# Minibinder mutants against a Pontibacter GNAT family N-acetyltransferase

Target sequence: MEAVQTALETEELLLVPLTLEQMENFNENPEKITASLGVKDHTLFNPQPLYNLNSNFILPRLRKASSTDQAYNTRWLAISKDLNRVVADFLIKKGPDEEGEIEIGYGVYPKYERKGWMTKVVAGFLQWAQDQPRITTVMAETAKENISSIKVLQKNGFILSRETEKFFYWRKKVD

Starting binder: MEKFKIVEEFNKRIAELERKYPYVDFLNSAYGYDDDGNEVFILQLKLVDKNGKEEPAVLEVIVN

All structures and outcomes here are computational predictions, and none comes from an assay.

## 1. Binder positions 26, 28 and 29

The binder carrying Phe26→Met/Asn28→Asp/Ser29→Lys is predicted to bind far less well than the parent (the best design so far). In the binder's first strand, Met26 and Asp28 both lose contact with target Tyr106, and Asp28 drops a hydrogen bond to target Ser149. Lys29 gains a salt bridge to target Asp89 but sits near the like-charged Arg75. The pose shifts, and no single mutation can be blamed.

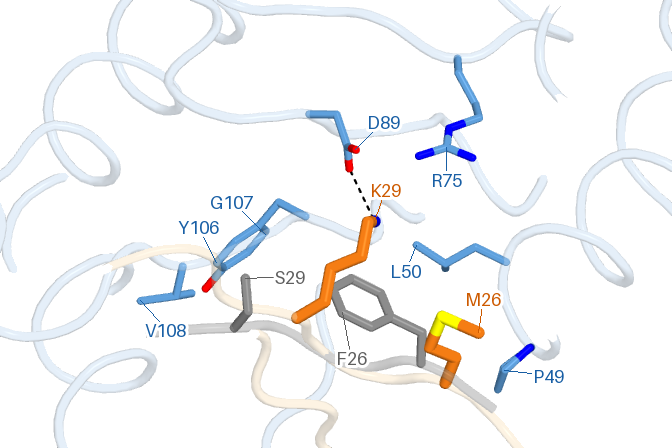
Ser29→Lys and Phe26→Met near target Leu50, Arg75, Asp89 and Tyr106, with old side chains gray, new ones orange and target residues blue. Throughout, dashed lines are the polar contacts of just the one model drawn; some don't hold up in repeat predictions, and the text doesn't count them.

## 2. Binder positions 6, 11 and 51

Computationally, Ile6→Lys/Asn11→Asp/Asn51→Asp binds much more weakly than the parent. In the binder's helix, Lys6 gives up isoleucine's nonpolar contact with target Pro110, while Asp11 keeps the hydrogen bond to the target's Gln48 backbone. Loop position 51 stays off the interface. The pose shifts, pulling binder Phe4 from target residues 43–45, so a dislodged helix may explain the loss.

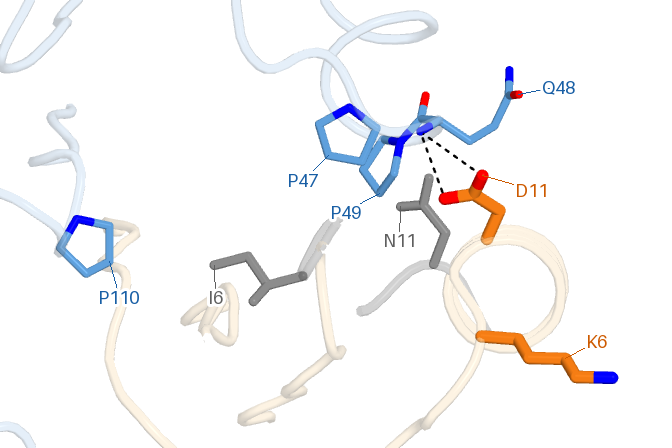
Asn11→Asp and Ile6→Lys near target Gln48 and Pro110.

## 3. Binder positions 3, 27 and 41

Introduce Lys3→Val/Leu27→Pro/Phe41→Glu and predicted binding falls steeply, with no reliable pose. The parent's Lys3 only grazes the target, but Leu27 rests against target Glu141 and Phe167, and Phe41 against Phe45 and residues 108–110. Proline removes a backbone NH from a strand, and glutamate brings charge to a largely nonpolar patch; either could be costly.

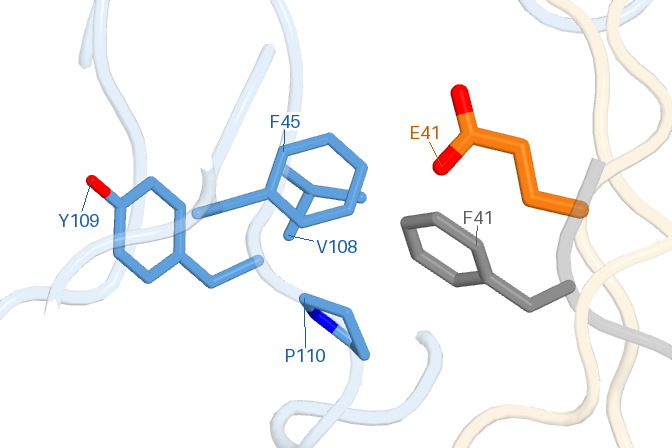
Phe41→Glu, overlaid on the parent's pose, beside target Phe45, Val108, Tyr109 and Pro110.

## 4. Binder position 30

The Ala30→Gly mutant is expected to bind more strongly and becomes the parent. Both residues only brush target Val108, so direct contact does not explain the gain. Elsewhere, binder Glu18 gains a hydrogen bond to target Asn52, Tyr31 a backbone hydrogen bond to target Ser148, and Glu39 a salt bridge to target Arg114. Glycine's flexibility may let the first strand settle better.

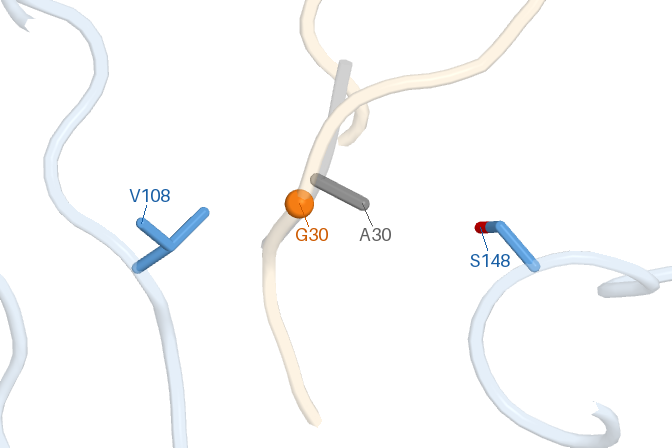
Ala30→Gly beside target Val108 and Ser148.

## 5. Binder positions 14, 31 and 41

In the model, the binder carrying Ile14→Val/Tyr31→Pro/Phe41→His outperforms the parent, and all three mutations carry forward. Val14 still touches target Pro49. Pro31 exchanges tyrosine's broad contacts for one with target Glu113, keeping the backbone bond to Ser148. His41, in the second strand, leaves target Phe45 but stays against residues 108–110 and adds hydrogen bonds to Glu113 and the Val108 backbone. A ring that both packs and hydrogen bonds plausibly suits this spot, though its contribution is not isolated.

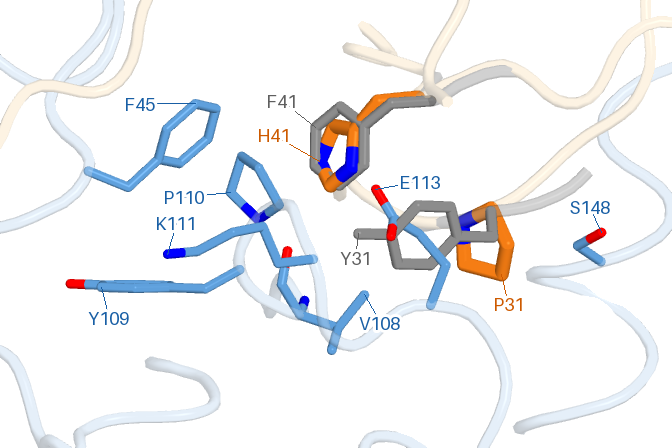
Phe41→His and Tyr31→Pro near target Val108, Pro110, Glu113 and Ser148.

## 6. Binder positions 44, 45 and 55

Gln44→His/Leu45→Met/Glu55→Gln is computed to bind less well than the parent. His44 touches target Glu145 and Asn146 but lacks glutamine's hydrogen bond to Asn146. Met45 meets target Pro49 as leucine does. In the third strand, neutral Gln55 loses the salt bridge to target Lys166. The pose shifts, and either lost polar link could contribute.

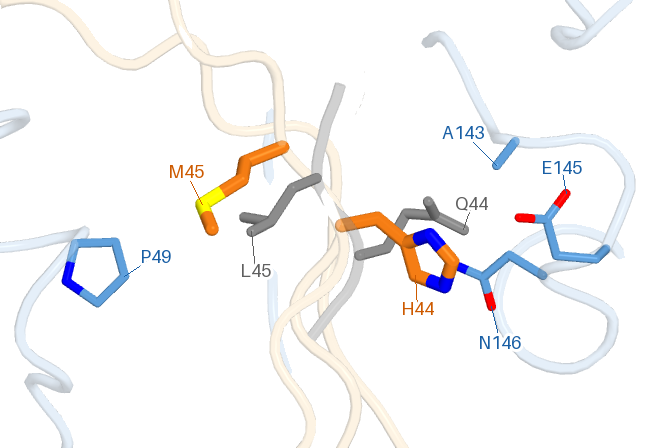
Gln44→His and Leu45→Met near target Pro49, Glu145 and Asn146.

## 7. Binder positions 18, 26 and 31

With Glu18→Met/Phe26→Glu/Pro31→Ala, predicted binding drops sharply and no dependable pose emerges. The parent's Phe26 nestles among target Leu50, Leu91, Gly105 and Tyr106, a hydrophobic setting that probably suits a carboxylate poorly. Methionine also cannot replace Glu18's hydrogen bond to target Asn52, and alanine lacks the ring that Pro31 sets against target Glu113.

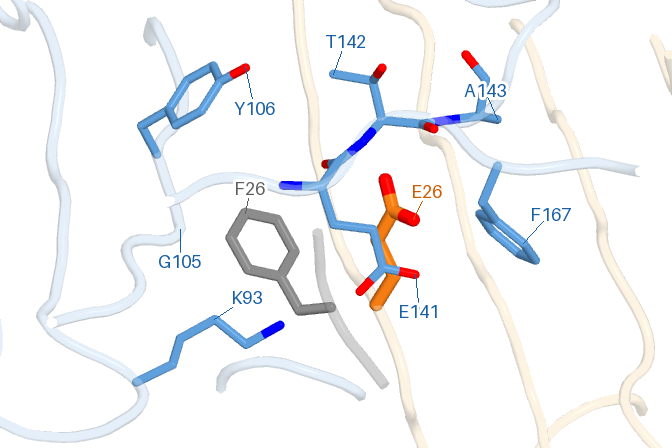
Phe26→Glu, overlaid on the parent's pose, near target Lys93, Gly105 and Tyr106.

## 8. Binder positions 2, 54 and 56

The Glu2→Ser/Glu54→Gln/Pro56→Gly mutant is predicted to bind much less strongly. None of the new residues holds a lasting target contact. Repulsions from target Asp41 and Glu141 disappear, but so do Glu2's salt bridge to target Arg85 and Pro56's packing against target Lys166 and Phe167. The pose shifts, perhaps because flexible glycine loosens the third strand.

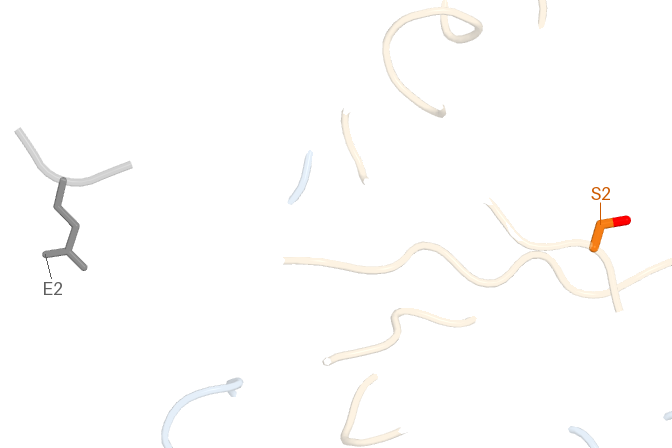
Glu2→Ser, with the old binder overlaid on the new pose and no target residue close enough to draw.

## 9. Binder positions 11, 27 and 32

The binder carrying Asn11→Met/Leu27→Ile/Gly32→Asp falls far below the parent in modelled binding. Met11 still touches target Gln48 but no longer hydrogen bonds to its backbone. Ile27, branched closer to the main chain than leucine, keeps target Glu141 but loses Phe167. Asp32 only skims target Arg114, apparently offering little compensation.

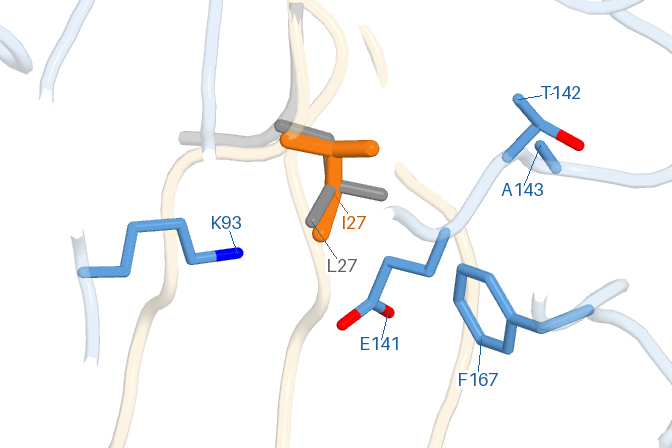
Leu27→Ile near target Glu141 and Phe167.

## 10. Binder position 55

Computationally, Glu55→Thr binds far worse than the parent and has no trustworthy pose. Short, neutral threonine cannot reproduce glutamate's salt bridge to target Lys166. That is probably only part of the reason: mutant 6 also loses the bridge, with the longer glutamine, yet suffers less.

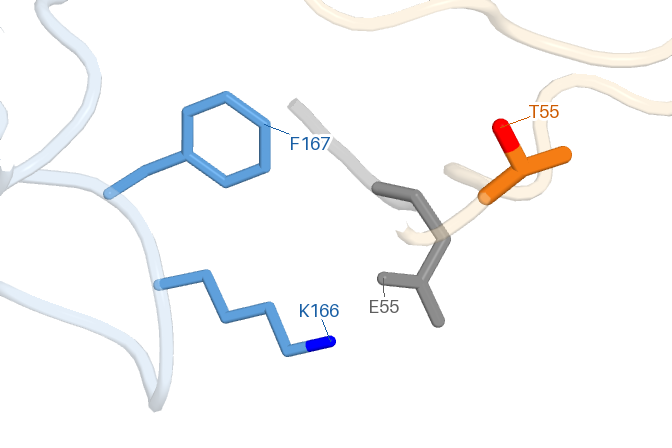
Glu55→Thr, overlaid on the parent's pose, beside target Lys166 and Phe167.

## 11. Binder positions 4, 54 and 55

Introduce Phe4→Trp/Glu54→Trp/Glu55→Trp and the prediction is a large decline in binding, without a credible pose. The parent's Phe4 fits against target residues 43–45, Tyr109 and Pro110, where tryptophan may be too bulky. Trp54 removes a charge near target Glu141, but Trp55 forfeits the Lys166 salt bridge, which could account for much of the loss.

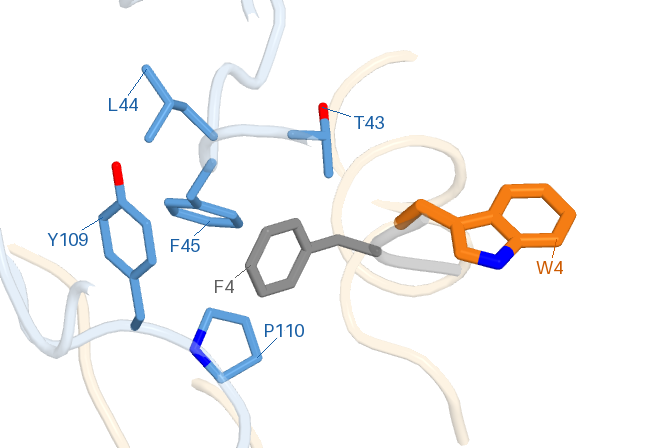
Phe4→Trp, overlaid on the parent's pose, near target Thr43, Phe45, Tyr109 and Pro110.

## 12. Binder position 39

The Glu39→Asp mutant is expected to bind about as strongly as the parent, which is retained. The shorter acid in the second strand still forms the salt bridge to target Arg114. Binder Gly32 gains a backbone hydrogen bond to that arginine, while His41 loses its bond to target Val108; such changes may offset each other.

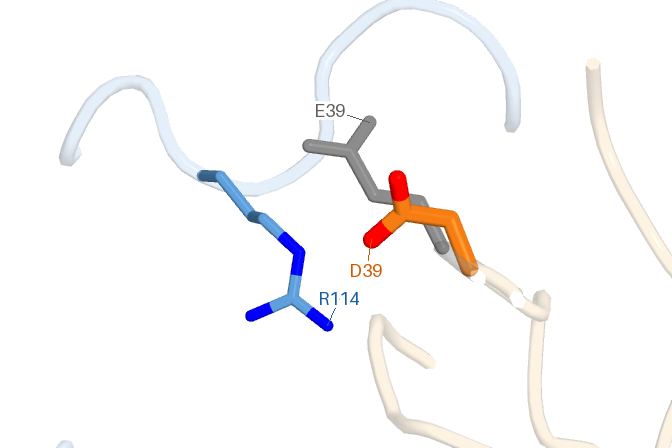
Glu39→Asp beside target Arg114.

## 13. Binder positions 3, 32 and 55

The binder carrying Lys3→Arg/Gly32→Tyr/Glu55→Leu is predicted to underperform the parent badly, and its placement is uncertain. Arg3 preserves the charge of a residue that hardly meets the target. Tyr32 adds bulk where glycine just grazes target Ser148, possibly crowding it, and Leu55 cannot pair with the charge of target Lys166.

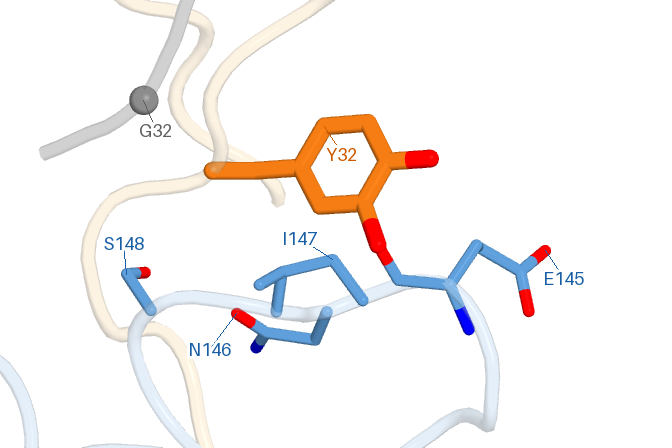
Gly32→Tyr near target Asn146, Ile147 and Ser148.

## 14. Binder positions 3, 23 and 33

Computationally, Lys3→Val/Tyr23→Ile/Tyr33→Lys binds better than the parent and replaces it. Where lysine only brushes target Thr43, Val3 packs against Thr43, Phe45 and Pro110, although binder Phe4 loses Thr43. Positions 23 and 33 have no persistent target contact before or after. The new nonpolar packing is a plausible but unisolated cause. Val3 also occurs in mutant 3, whose other mutations may mask any benefit.

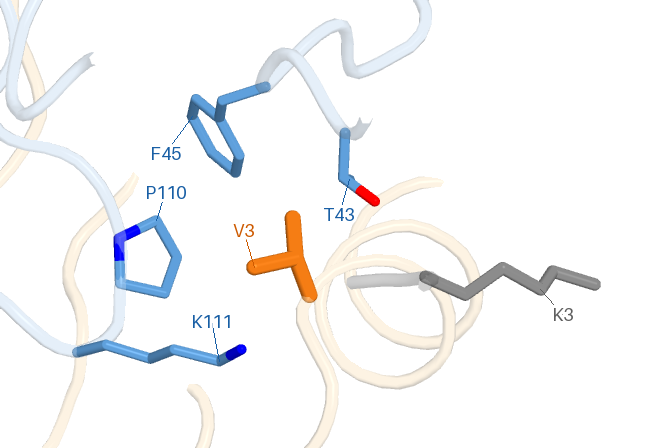
Lys3→Val, with the old binder overlaid on the new pose, near target Thr43, Phe45 and Pro110.

## 15. Binder positions 11, 26 and 27

With Asn11→Ala/Phe26→Gly/Leu27→Ile, modelled binding declines severely and the pose becomes unreliable. Alanine cannot make Asn11's hydrogen bond to target Gln48, and glycine removes the ring lying among target Leu50, Leu91 and Tyr106. Ile27 may again miss target Phe167, as in mutant 9. These effects cannot be separated.

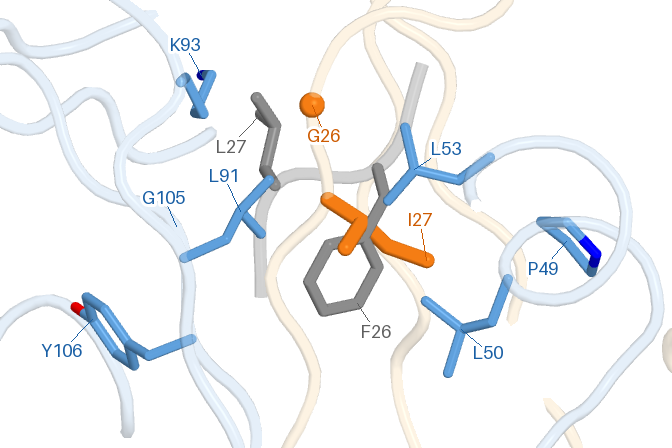
Leu27→Ile and Phe26→Gly near target Leu50, Leu91 and Tyr106.

## 16. Binder position 39

The Glu39→Asp mutant of the current parent is predicted to bind about equally well and is not carried forward. Aspartate keeps the salt bridge to target Arg114 but loses glutamate's packing against it, while binder Gly32 again gains a backbone hydrogen bond there. Either acid seems to serve.

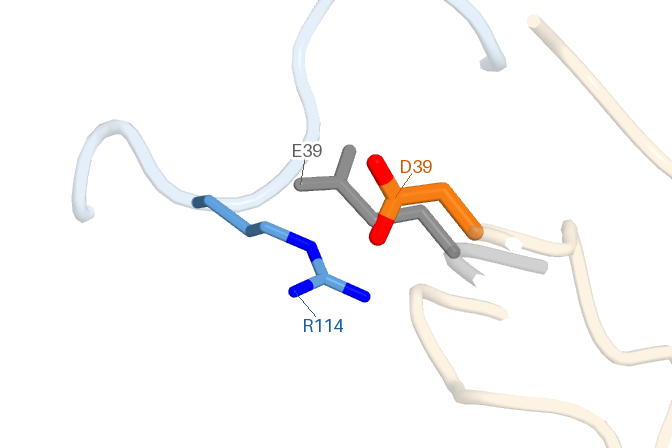
Glu39→Asp next to target Arg114.

## The final design

The best design is mutant 14, which combines the mutations of mutants 4, 5 and 14. It has a confidently modelled interface and is predicted to bind far better than the starting binder.

Final sequence: MEVFKIVEEFNKRVAELERKYPIVDFLNSGPGKDDDGNEVHILQLKLVDKNGKEEPAVLEVIVN

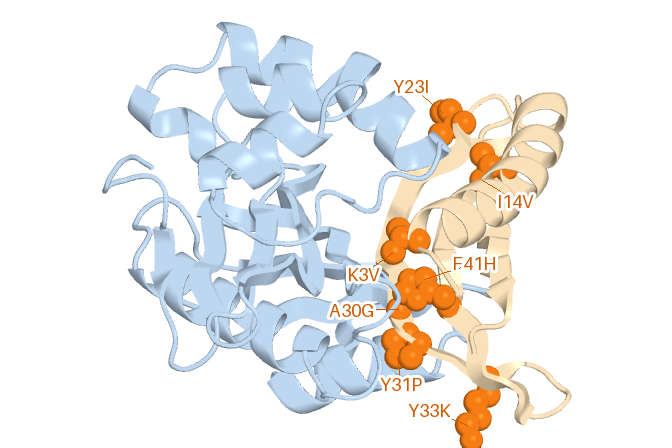
The final complex, with the target pale blue, the binder pale orange and side chains that differ from the start as orange spheres.

## What this target wants

The predictions favor a binder whose first strand pairs, through the backbones of Leu27 and Ser29, with target Tyr106 and Val108. Along it, they favor aromatic Phe26 among target Leu50, Leu91 and Tyr106, leucine at 27 reaching target Phe167, Asn28 hydrogen bonding to target Asn146 and Ser149, and glycine at 30.

In the helix, the favored design sets nonpolar residues at 3, 6, 7 and 10 against the target's Phe45 and Pro110 patch, with Asn11 bonding to target Gln48. In the other strands, it uses His41 to pack and hydrogen bond around target Val108 and Glu113, Gln44 to reach target Asn146, either acid at 39 for target Arg114, and Glu55 and Pro56 against target Lys166.

The predictions argue against replacing Glu55 with a neutral residue, putting charge on the nonpolar contacts at 6, 26 or 41, stripping away Phe26's ring, and enlarging Gly32. Only positions 30, 39 and 55 are tested alone, so the other preferences are inferences from combined mutations and modelled contacts.